Mutating an antibody Fv against a Thermotogota DUF1659 protein

The target was a DUF1659 domain-containing protein from Thermotogota, possibly a single domain of it.

Target sequence: MALGDTVVVGENEKRLSLLWDTGAVDENGDPVTRRQTIRVEATASDQDCYDIAYTLASLTTYTLVDISVSESTPLGPIT

Starting Fv, numbered sequentially along each chain: VH: QVQLVQSGAEVKKPGASVKVSCKASGYFSRYDSYHWVRQAPGQGLEWIGKIGIATLMTHFNQKFEDRATLTVDRSTSTVYMELSSLRSEDTAVYYCAKQDFGGKIYWGQGTTVTVSS VL: DIQMTQSPSSLSASVGDRVTITCRTSGNDYIRLAWYQQKPGKAPKLLIYNIKKLGDAVPSRFSGSGSGTDYTLTISSLQPEDFATYYCQHEYGKLWTFGGGTKVEIK

Computed backbone of the complex, before any changes:
Amino acid sequence: MALGDTVVVGENEKRLSLLWDTGAVDENGDPVTRRQTIRVEATASDQDCYDIAYTLASLTTYTLVDISVSESTPLGPIT
Amino acid sequence: QVQLVQSGAEVKKPGASVKVSCKASGYFSRYDSYHWVRQAPGQGLEWIGKIGIATLMTHFNQKFEDRATLTVDRSTSTVYMELSSLRSEDTAVYYCAKQDFGGKIYWGQGTTVTVSS
Amino acid sequence: DIQMTQSPSSLSASVGDRVTITCRTSGNDYIRLAWYQQKPGKAPKLLIYNIKKLGDAVPSRFSGSGSGTDYTLTISSLQPEDFATYYCQHEYGKLWTFGGGTKVEIK
Repeated sequence: MALGDTVVVGENEKRLSLLWDTGAVDENGDPVTRRQTIRVEATASDQDCYDIAYTLASLTTYTLVDISVSESTPLGPIT
Repeated sequence: QVQLVQSGAEVKKPGASVKVSCKASGYFSRYDSYHWVRQAPGQGLEWIGKIGIATLMTHFNQKFEDRATLTVDRSTSTVYMELSSLRSEDTAVYYCAKQDFGGKIYWGQGTTVTVSS
Repeated sequence: DIQMTQSPSSLSASVGDRVTITCRTSGNDYIRLAWYQQKPGKAPKLLIYNIKKLGDAVPSRFSGSGSGTDYTLTISSLQPEDFATYYCQHEYGKLWTFGGGTKVEIK
């Protein structure tokens, strides 16, 4: 693969990232948090992702602190 | 330095609503949450509810769940608490409190709400 | 439904005394707990958060400890400015609950 060669664009991948505050503290008094990542269909809307996160938050004592969506599209050499 | 500045005192009649504002001195941090707490004259502290800045999800003390509304205006870095169907026993000082990601808490100066006929 | 029992409801003490205030919960281990000081006409001031961490500019004579259902605020040597009402507050299941308060008065 050399500079200027035509790139192959891979399938778009979409991930839902949730940051949870468990409400606990560790022995140093620092908050215990957990990050959860869920692969979703590339066609899932941002609203669908939020609604999934909202539902998950309603089923746990953990506080949902942050919701983010990332998309990645692999780029590769010509095969 | 974090500062929370609340709106001024309110006098309301029974059955009315009140909306109290809480302005943060900087930008909202995504991971902050804002709590509302009240204190009736001569009484202790009573938690009303909270709102998360990133998610806008709210949680309430069951006592207030059907009367309290929490909202955020991100453009002005302001959080609002609205309490409807006011009664004389809602007479209190209302505080906002910011909880940062580390768990540290910062208090507003309080807003006196008086409900009288 | 988590309940907080704070004791004592009031106490009288002299400058220099060691003061201990307790907060008992009906909840679970690793409860995030805070302590506040409040003087008449003022907002609460954070003393201790996350069970044992000192708030900003809080003197080291204040300390917090505890686990499970029992939590303690200690003032190692009471100063004149420490006469106030003290509240515990725990956080569990996304909810805050305050203790009933402890009034510390001059003897």

None of these antibodies was made or assayed; all structures and binding effects are predictions.

1. The first candidate combined heavy-chain p.Ala54Tyr + p.Gly102Tyr with light-chain p.Lys52Arg. Ala54 had grazed target Val65 and Asp66, and Gly102 target Pro31, while Lys52 hydrogen-bonded to the target's Glu27 backbone and leaned on Asn28. Predicted binding fell far short of the template, the starting Fv. No reliable pose emerged; perhaps the tyrosines lacked room.

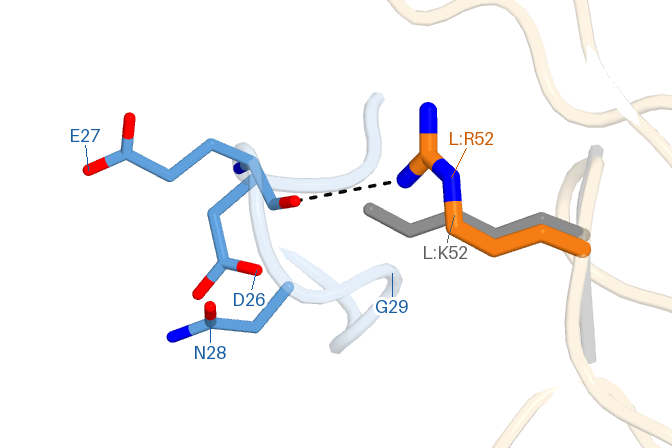
Light-chain p.Lys52Arg beside target Asp26 to Gly29, with the old side chain gray, the new one orange and the target blue. Throughout, dashed lines are the polar contacts of just the one model drawn; the text goes by what most predictions agree on, which may be fewer bonds.

2. Heavy-chain p.Ala54Ser came with light-chain p.Tyr30Val + p.Arg32Phe. Ala54 was peripheral, but Tyr30 rested on target Ala24, and Arg32 salt-bridged target Asp21, packed against Gly23 and Val25, and hydrogen-bonded to the Ala24 backbone. The set was predicted to be strongly affinity-reducing. The complex could not be placed confidently, plausibly because phenylalanine cannot pair with a carboxylate.

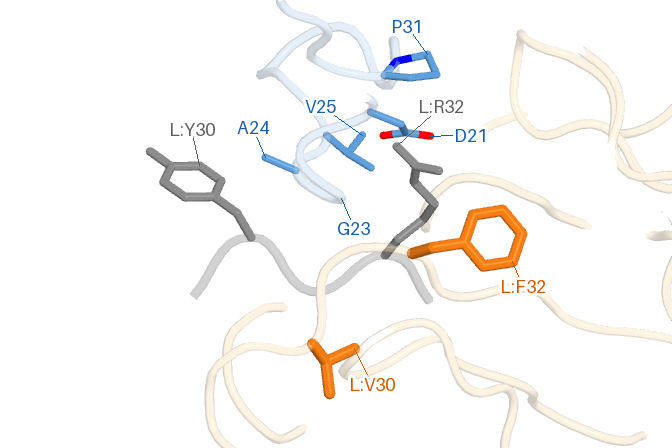
Light-chain p.Arg32Phe + p.Tyr30Val near target Asp21, Gly23, Ala24 and Val25.

3. Next were heavy-chain p.Met57Leu + p.Gly103Leu and light-chain p.Lys94Ser. Met57 had lain against target Tyr50, Tyr54 and Leu64, and Gly103 had brushed target Pro31. Lys94 hydrogen-bonded to the target backbone at Ala57 and Thr60 and packed on Thr61 and Thr63. The mutations left the modelled Fv less sticky. Leu57 missed Tyr50, Leu103 added nothing, and Ser94 only hydrogen-bonded to Thr63, suggesting that reach mattered at 57 or 94.

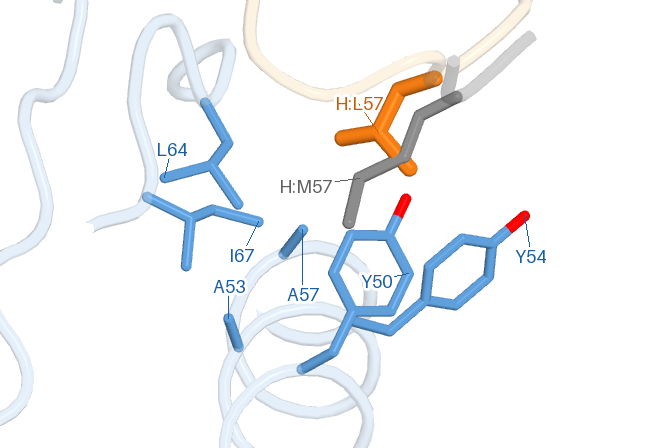
Heavy-chain p.Met57Leu near target Tyr50, Tyr54 and Leu64.

4. Heavy-chain p.Thr55Ala was paired with light-chain p.Asn50Phe. Thr55 had made a backbone hydrogen bond to target Tyr50 and packed on Leu64 and Ile67; Asn50 touched target Val25 and hydrogen-bonded to the Gly29 backbone. Computed binding went down sharply, leaving no trustworthy pose. Alanine offers less packing surface and phenylalanine no side-chain hydrogen bond, so either could have been responsible.

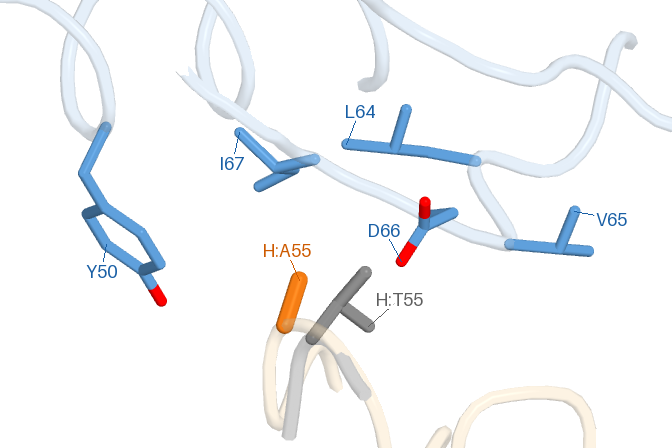
Heavy-chain p.Thr55Ala near target Tyr50, Leu64 and Ile67.

5. Light-chain p.Lys52Asn + p.Lys53Arg altered two neighbours on a target loop: Lys52 at Glu27 and Asn28, and Lys53, which lay on Gly29 and salt-bridged Asp30. With these introduced, predicted affinity fell. Arg53 kept the bridge and bonded to the Asn28 backbone, but Asn52 only skimmed the loop. Keeping the charge pair was evidently not enough.

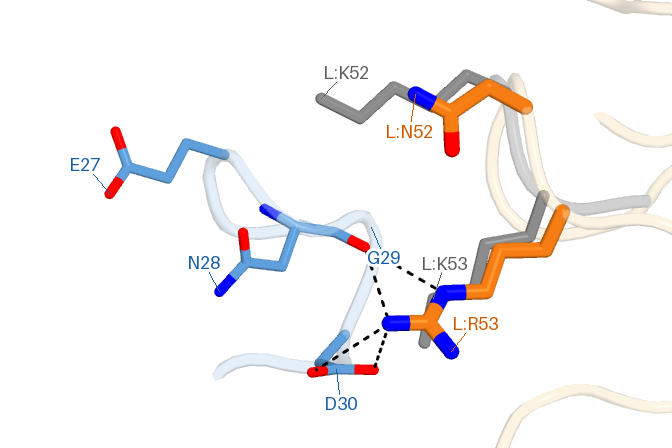
Light-chain p.Lys53Arg + p.Lys52Asn beside target Glu27 to Asp30.

6. Heavy-chain p.Ala54Val joined light-chain p.Tyr30Phe + p.Lys53Glu. The old residues had, respectively, grazed target Val65 and Asp66, packed on Ala24, and paired with Asp30. In the prediction this candidate greatly underperformed the template. It had no dependable pose, and a glutamate facing target Asp30 was the likeliest culprit.

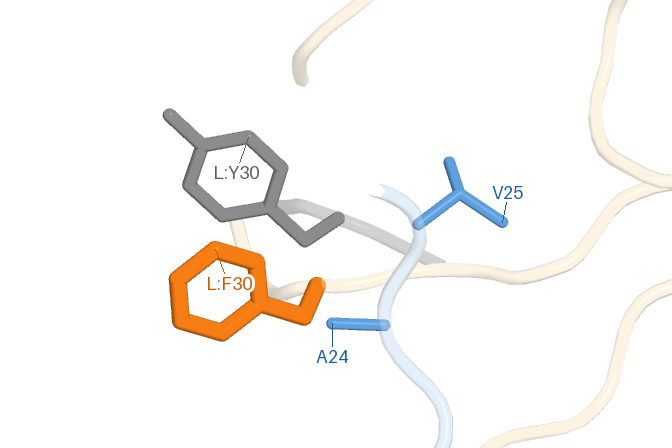
Light-chain p.Tyr30Phe near target Ala24 and Val25.

7. Heavy-chain p.Thr55Tyr + p.Met57Lys replaced both CDR-H2 residues packed between the target's helix (Tyr50, Tyr54) and strand (Leu64, Ile67). The pair was predicted to be severely affinity-reducing. No convincing complex formed; a bulky ring and a charge probably suited this hydrophobic patch poorly.

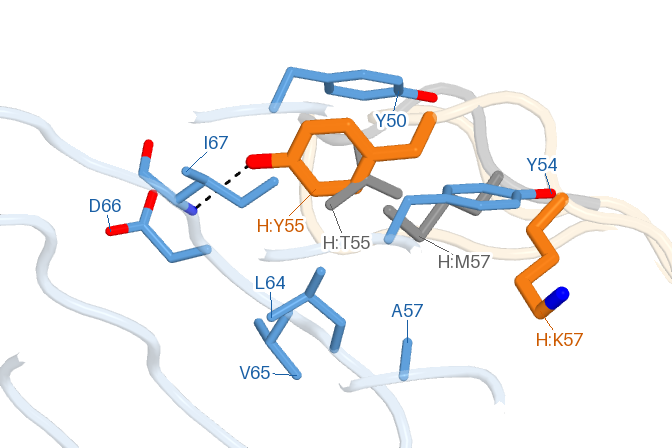
Heavy-chain p.Thr55Tyr + p.Met57Lys near target Tyr50, Tyr54, Leu64 and Ile67.

8. In heavy-chain p.Ser33Ala + p.Phe101Leu + p.Gly102Lys, Ser33 had no stable contact, Phe101 covered target Leu19, Thr33 and Val65, and Gly102 brushed Pro31. Together they made the modelled Fv stickier, and this became the template. Leu101 retained only Val65, Ala33 and Lys102 added no contacts, and light-chain Arg32 lost its bond to target Ala24. The contacts did not explain the gain, though lysine might suit so acidic a target.

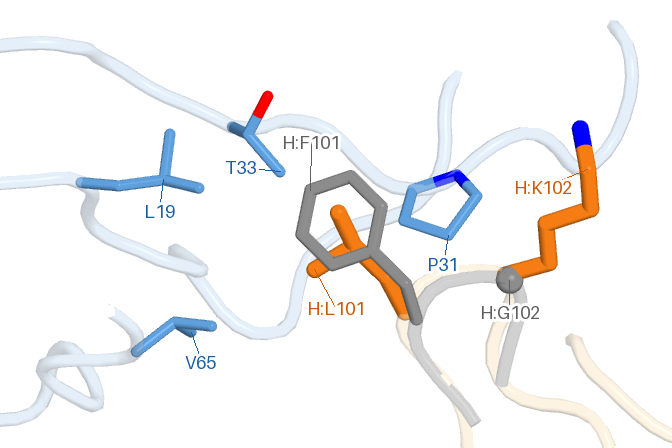
Heavy-chain p.Phe101Leu + p.Gly102Lys near target Leu19, Pro31, Thr33 and Val65.

9. Heavy-chain p.Arg30Phe came with light-chain p.Tyr30Arg + p.Gly93Pro. Arg30 had salt-bridged target Asp66, while Tyr30 now only skimmed target Thr22 to Ala24 and Tyr62, and Gly93 skimmed Thr61. Predicted binding went down. Pro93 packed on Thr61, but heavy-chain Phe30 merely grazed Val65 and light-chain Arg30 Ala24. The lost bridge probably outweighed the new packing.

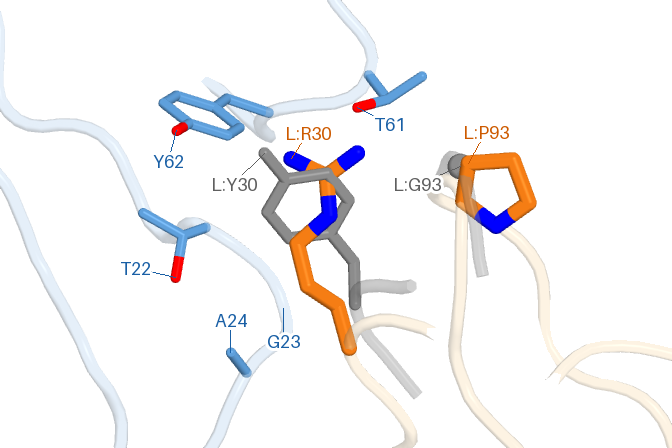
Light-chain p.Tyr30Arg + p.Gly93Pro near target Thr22 to Ala24, Thr61 and Tyr62.

10. Light-chain p.Asn50Asp + p.Lys52Tyr + p.Lys53Pro changed the CDR-L2 residues that bonded to target Gly29, Glu27 and Asp30, respectively. Computed affinity fell steeply, and the pose became uncertain. Removing two positive charges and adding a negative one beside an acidic loop was a plausible cause, as was proline's backbone constraint.

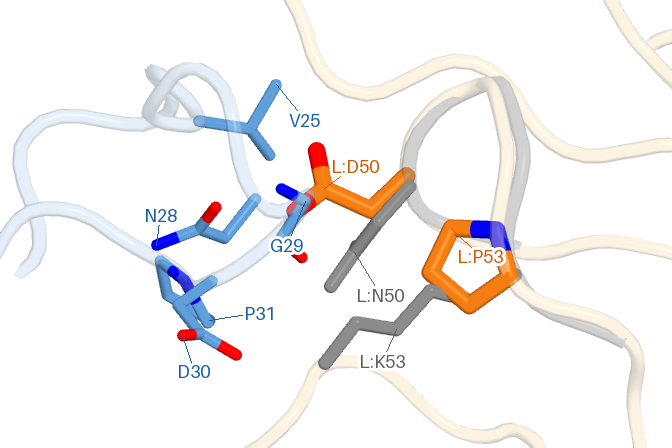
Light-chain p.Asn50Asp + p.Lys53Pro, laid onto the template's pose, near target Val25 and Asn28 to Pro31.

11. Heavy-chain p.Arg30Leu + p.Tyr31Phe accompanied light-chain p.Tyr30His. Arg30 had paired with target Asp66, Tyr31 packed on target Leu19, Val65 and Asp66, and Tyr30 skimmed the loop around Ala24. The candidate's predicted binding trailed the template's. Phe31 kept its packing and His30 stayed marginal, but Leu30 lost contact, again implicating the Asp66 bridge.

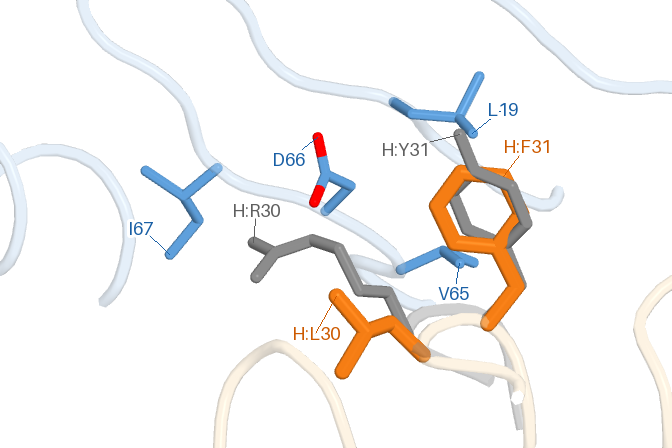
Heavy-chain p.Tyr31Phe + p.Arg30Leu near target Leu19 and Val65 to Ile67.

12. Heavy-chain p.Phe28Thr + p.Tyr31Arg were combined with light-chain p.Gly93Ser. Phe28 had no lasting contact, Tyr31 lay on target Leu19, Val65 and Asp66, and Gly93 grazed Thr61. The set was predicted to be affinity-enhancing and became the template. Arg31 preserved the packing and added a salt bridge to Asp66, despite nearby target Arg35. Ser93 packed on Thr61, and Thr28 stayed uninvolved. Either new contact may have helped.

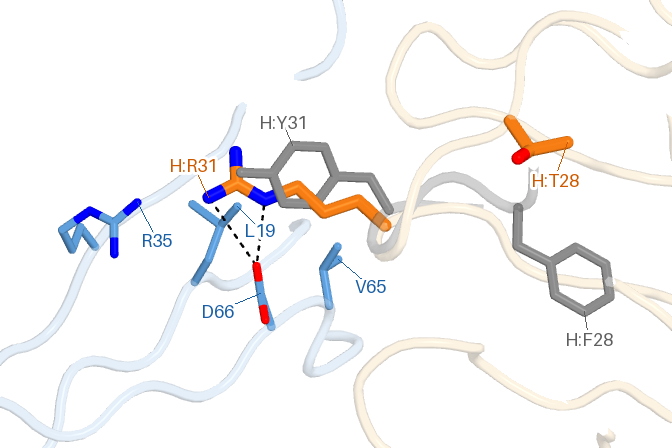
Heavy-chain p.Tyr31Arg + p.Phe28Thr near target Leu19, Arg35, Val65 and Asp66.

13. Light-chain p.Tyr30Ser + p.Arg32Ser shortened the residue then packed on target Ala24 and the one bridging Asp21 and touching Gly23. The modelled Fv became far less sticky. Ser30 hardly reached the loop, and Ser32 made only a main-chain hydrogen bond with Gly23. Leaving Asp21 without its partner was probably the larger cost.

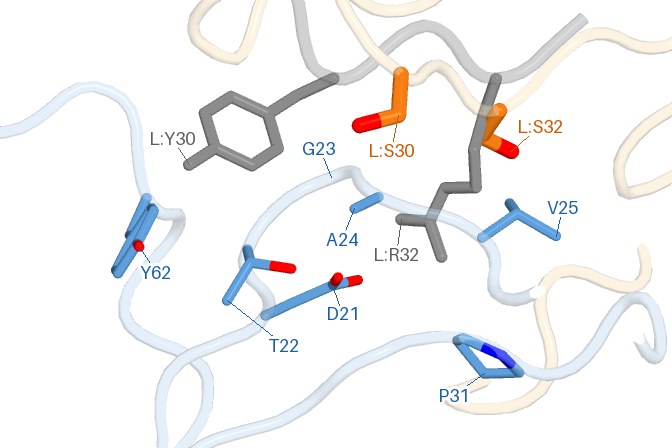
Light-chain p.Arg32Ser + p.Tyr30Ser near target Asp21 to Val25.

14. Light-chain p.Tyr30Glu + p.Ile51Met replaced residues resting on target Ala24 and Val25, respectively. Predicted binding went up, and both were carried into the template. Glu30 still packed on Ala24, while Met51 made no persistent contact. The contacts offered no explanation, but the aromatic ring was apparently dispensable.

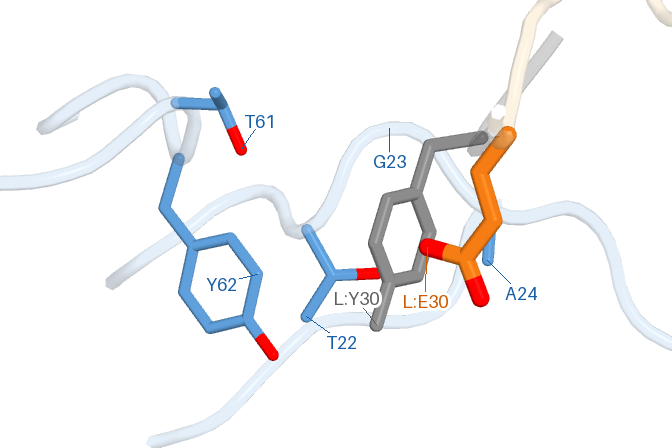
Light-chain p.Tyr30Glu near target Thr22 to Ala24, Thr61 and Tyr62.

15. Heavy-chain p.Thr55Met was paired with light-chain p.Arg32Glu. Thr55 had engaged target Tyr50, Leu64 and Ile67, and Arg32 target Asp21, Gly23 and Val25. With these introduced, computed affinity dropped markedly. Glu32 held on to Gly23 but put a like charge beside Asp21. Met55 kept its contacts and packed on Tyr50, while heavy-chain Met57 traded Tyr50 and Leu64 for target Ala57. Repulsion and crowding may both have contributed.

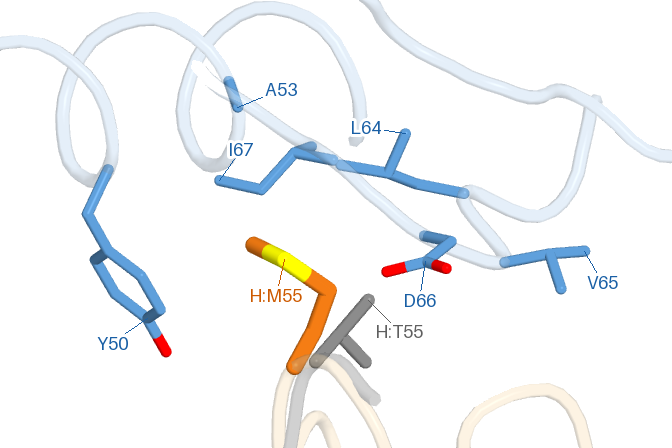
Heavy-chain p.Thr55Met near target Tyr50, Ala53, Leu64 and Ile67.

16. Heavy-chain p.Thr55Ile + p.Met57Tyr came with light-chain p.Lys53Leu. The first two positions had covered target Tyr50, Tyr54, Leu64 and Ile67, and Lys53 had bridged Asp30. Predicted binding was far below the template's. Ile55 held its place, but Tyr57 touched only target Thr63, which light-chain Lys94 lost, and Leu53 kept only Gly29. The missing hydrophobic packing and salt bridge were both likely costs.

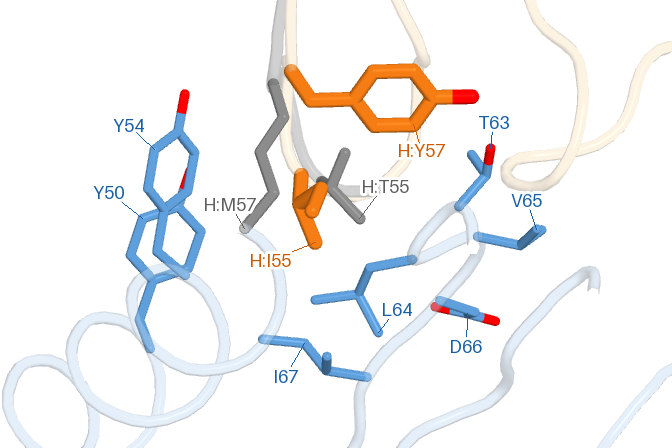
Heavy-chain p.Thr55Ile + p.Met57Tyr near target Tyr50, Tyr54 and Thr63 to Ile67.

17. Heavy-chain p.Gly52Leu + p.Met57Ile joined light-chain p.Ser93Arg. Gly52 had no steady partner, Met57 spanned target Tyr50, Tyr54 and Leu64, and Ser93 touched Thr61. The combination was predicted to be affinity-reducing. Arg93 kept Thr61, and Leu52 reached target Thr63 as light-chain Lys94 lost it. Ile57, like leucine earlier, missed Tyr50, suggesting that methionine's unbranched length was useful.

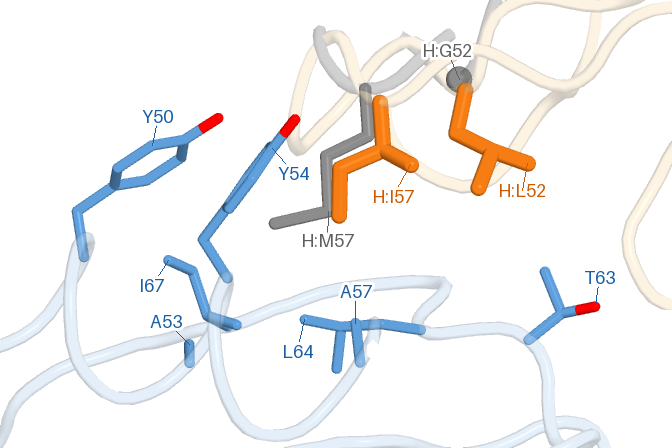
Heavy-chain p.Met57Ile + p.Gly52Leu near target Tyr50, Tyr54, Thr63 and Leu64.

18. In heavy-chain p.Arg31Lys + p.Ala54Pro + p.Gly103Lys, Arg31 had bridged target Asp66 and packed on Leu19 and Val65, Ala54 by now packed on Asp66, and Gly103 brushed Pro31. The modelled Fv became much less sticky. Lys103 gained a bridge to target Asp21 and packing on Pro31, but Lys31 kept only its packing and Pro54 drew back. Heavy-chain Arg30 and Leu101 also lost packing on Asp66 and Val65, respectively. The new bridge apparently could not offset a looser hold on this strand.

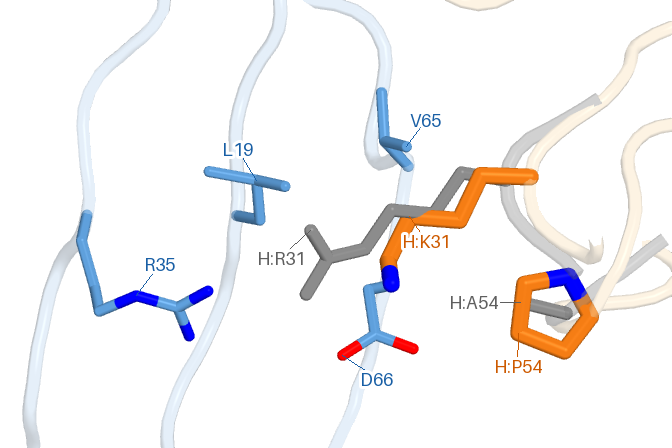
Heavy-chain p.Arg31Lys + p.Ala54Pro near target Leu19, Arg35, Val65 and Asp66.

The best design was candidate 14, with a confidently modelled interface and far better predicted binding than the start. It carried heavy-chain p.Phe28Thr + p.Tyr31Arg + p.Ser33Ala + p.Phe101Leu + p.Gly102Lys and light-chain p.Tyr30Glu + p.Ile51Met + p.Gly93Ser.

Final sequence: VH: QVQLVQSGAEVKKPGASVKVSCKASGYTSRRDAYHWVRQAPGQGLEWIGKIGIATLMTHFNQKFEDRATLTVDRSTSTVYMELSSLRSEDTAVYYCAKQDLKGKIYWGQGTTVTVSS VL: DIQMTQSPSSLSASVGDRVTITCRTSGNDEIRLAWYQQKPGKAPKLLIYNMKKLGDAVPSRFSGSGSGTDYTLTISSLQPEDFATYYCQHEYSKLWTFGGGTKVEIK

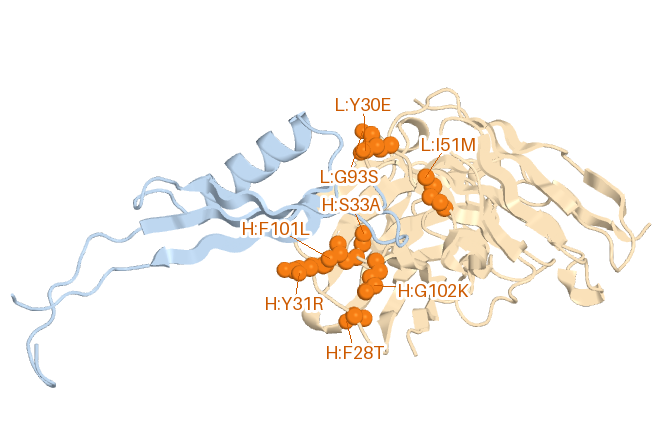
The whole final complex, with the target pale blue, the Fv pale orange and side chains that differ from the start as orange spheres.

No mutation was tried alone, so preferences at single positions remain inferences. The predictions favored positive partners for three target aspartates: heavy-chain Arg30 and Arg31 for Asp66, light-chain Arg32 for Asp21, and light-chain Lys53 for Asp30. On the hydrophobic patch of target Tyr50, Tyr54, Leu64 and Ile67, they favored a compact threonine at heavy-chain 55 and a flexible methionine at 57, with a small alanine at 54 and Leu101 against target Val65. Light-chain Asn50 and Lys94 supplied hydrogen bonds to the target backbone, while light-chain 30 accepted glutamate and 93 serine.

The predictions disfavored candidates that removed those salt bridges, set acids against target Asp21 or Asp30, or put branched, aromatic or charged residues at heavy-chain 57. Extra bulk at heavy-chain 54 or 55 also appeared only in candidates predicted to bind much more weakly.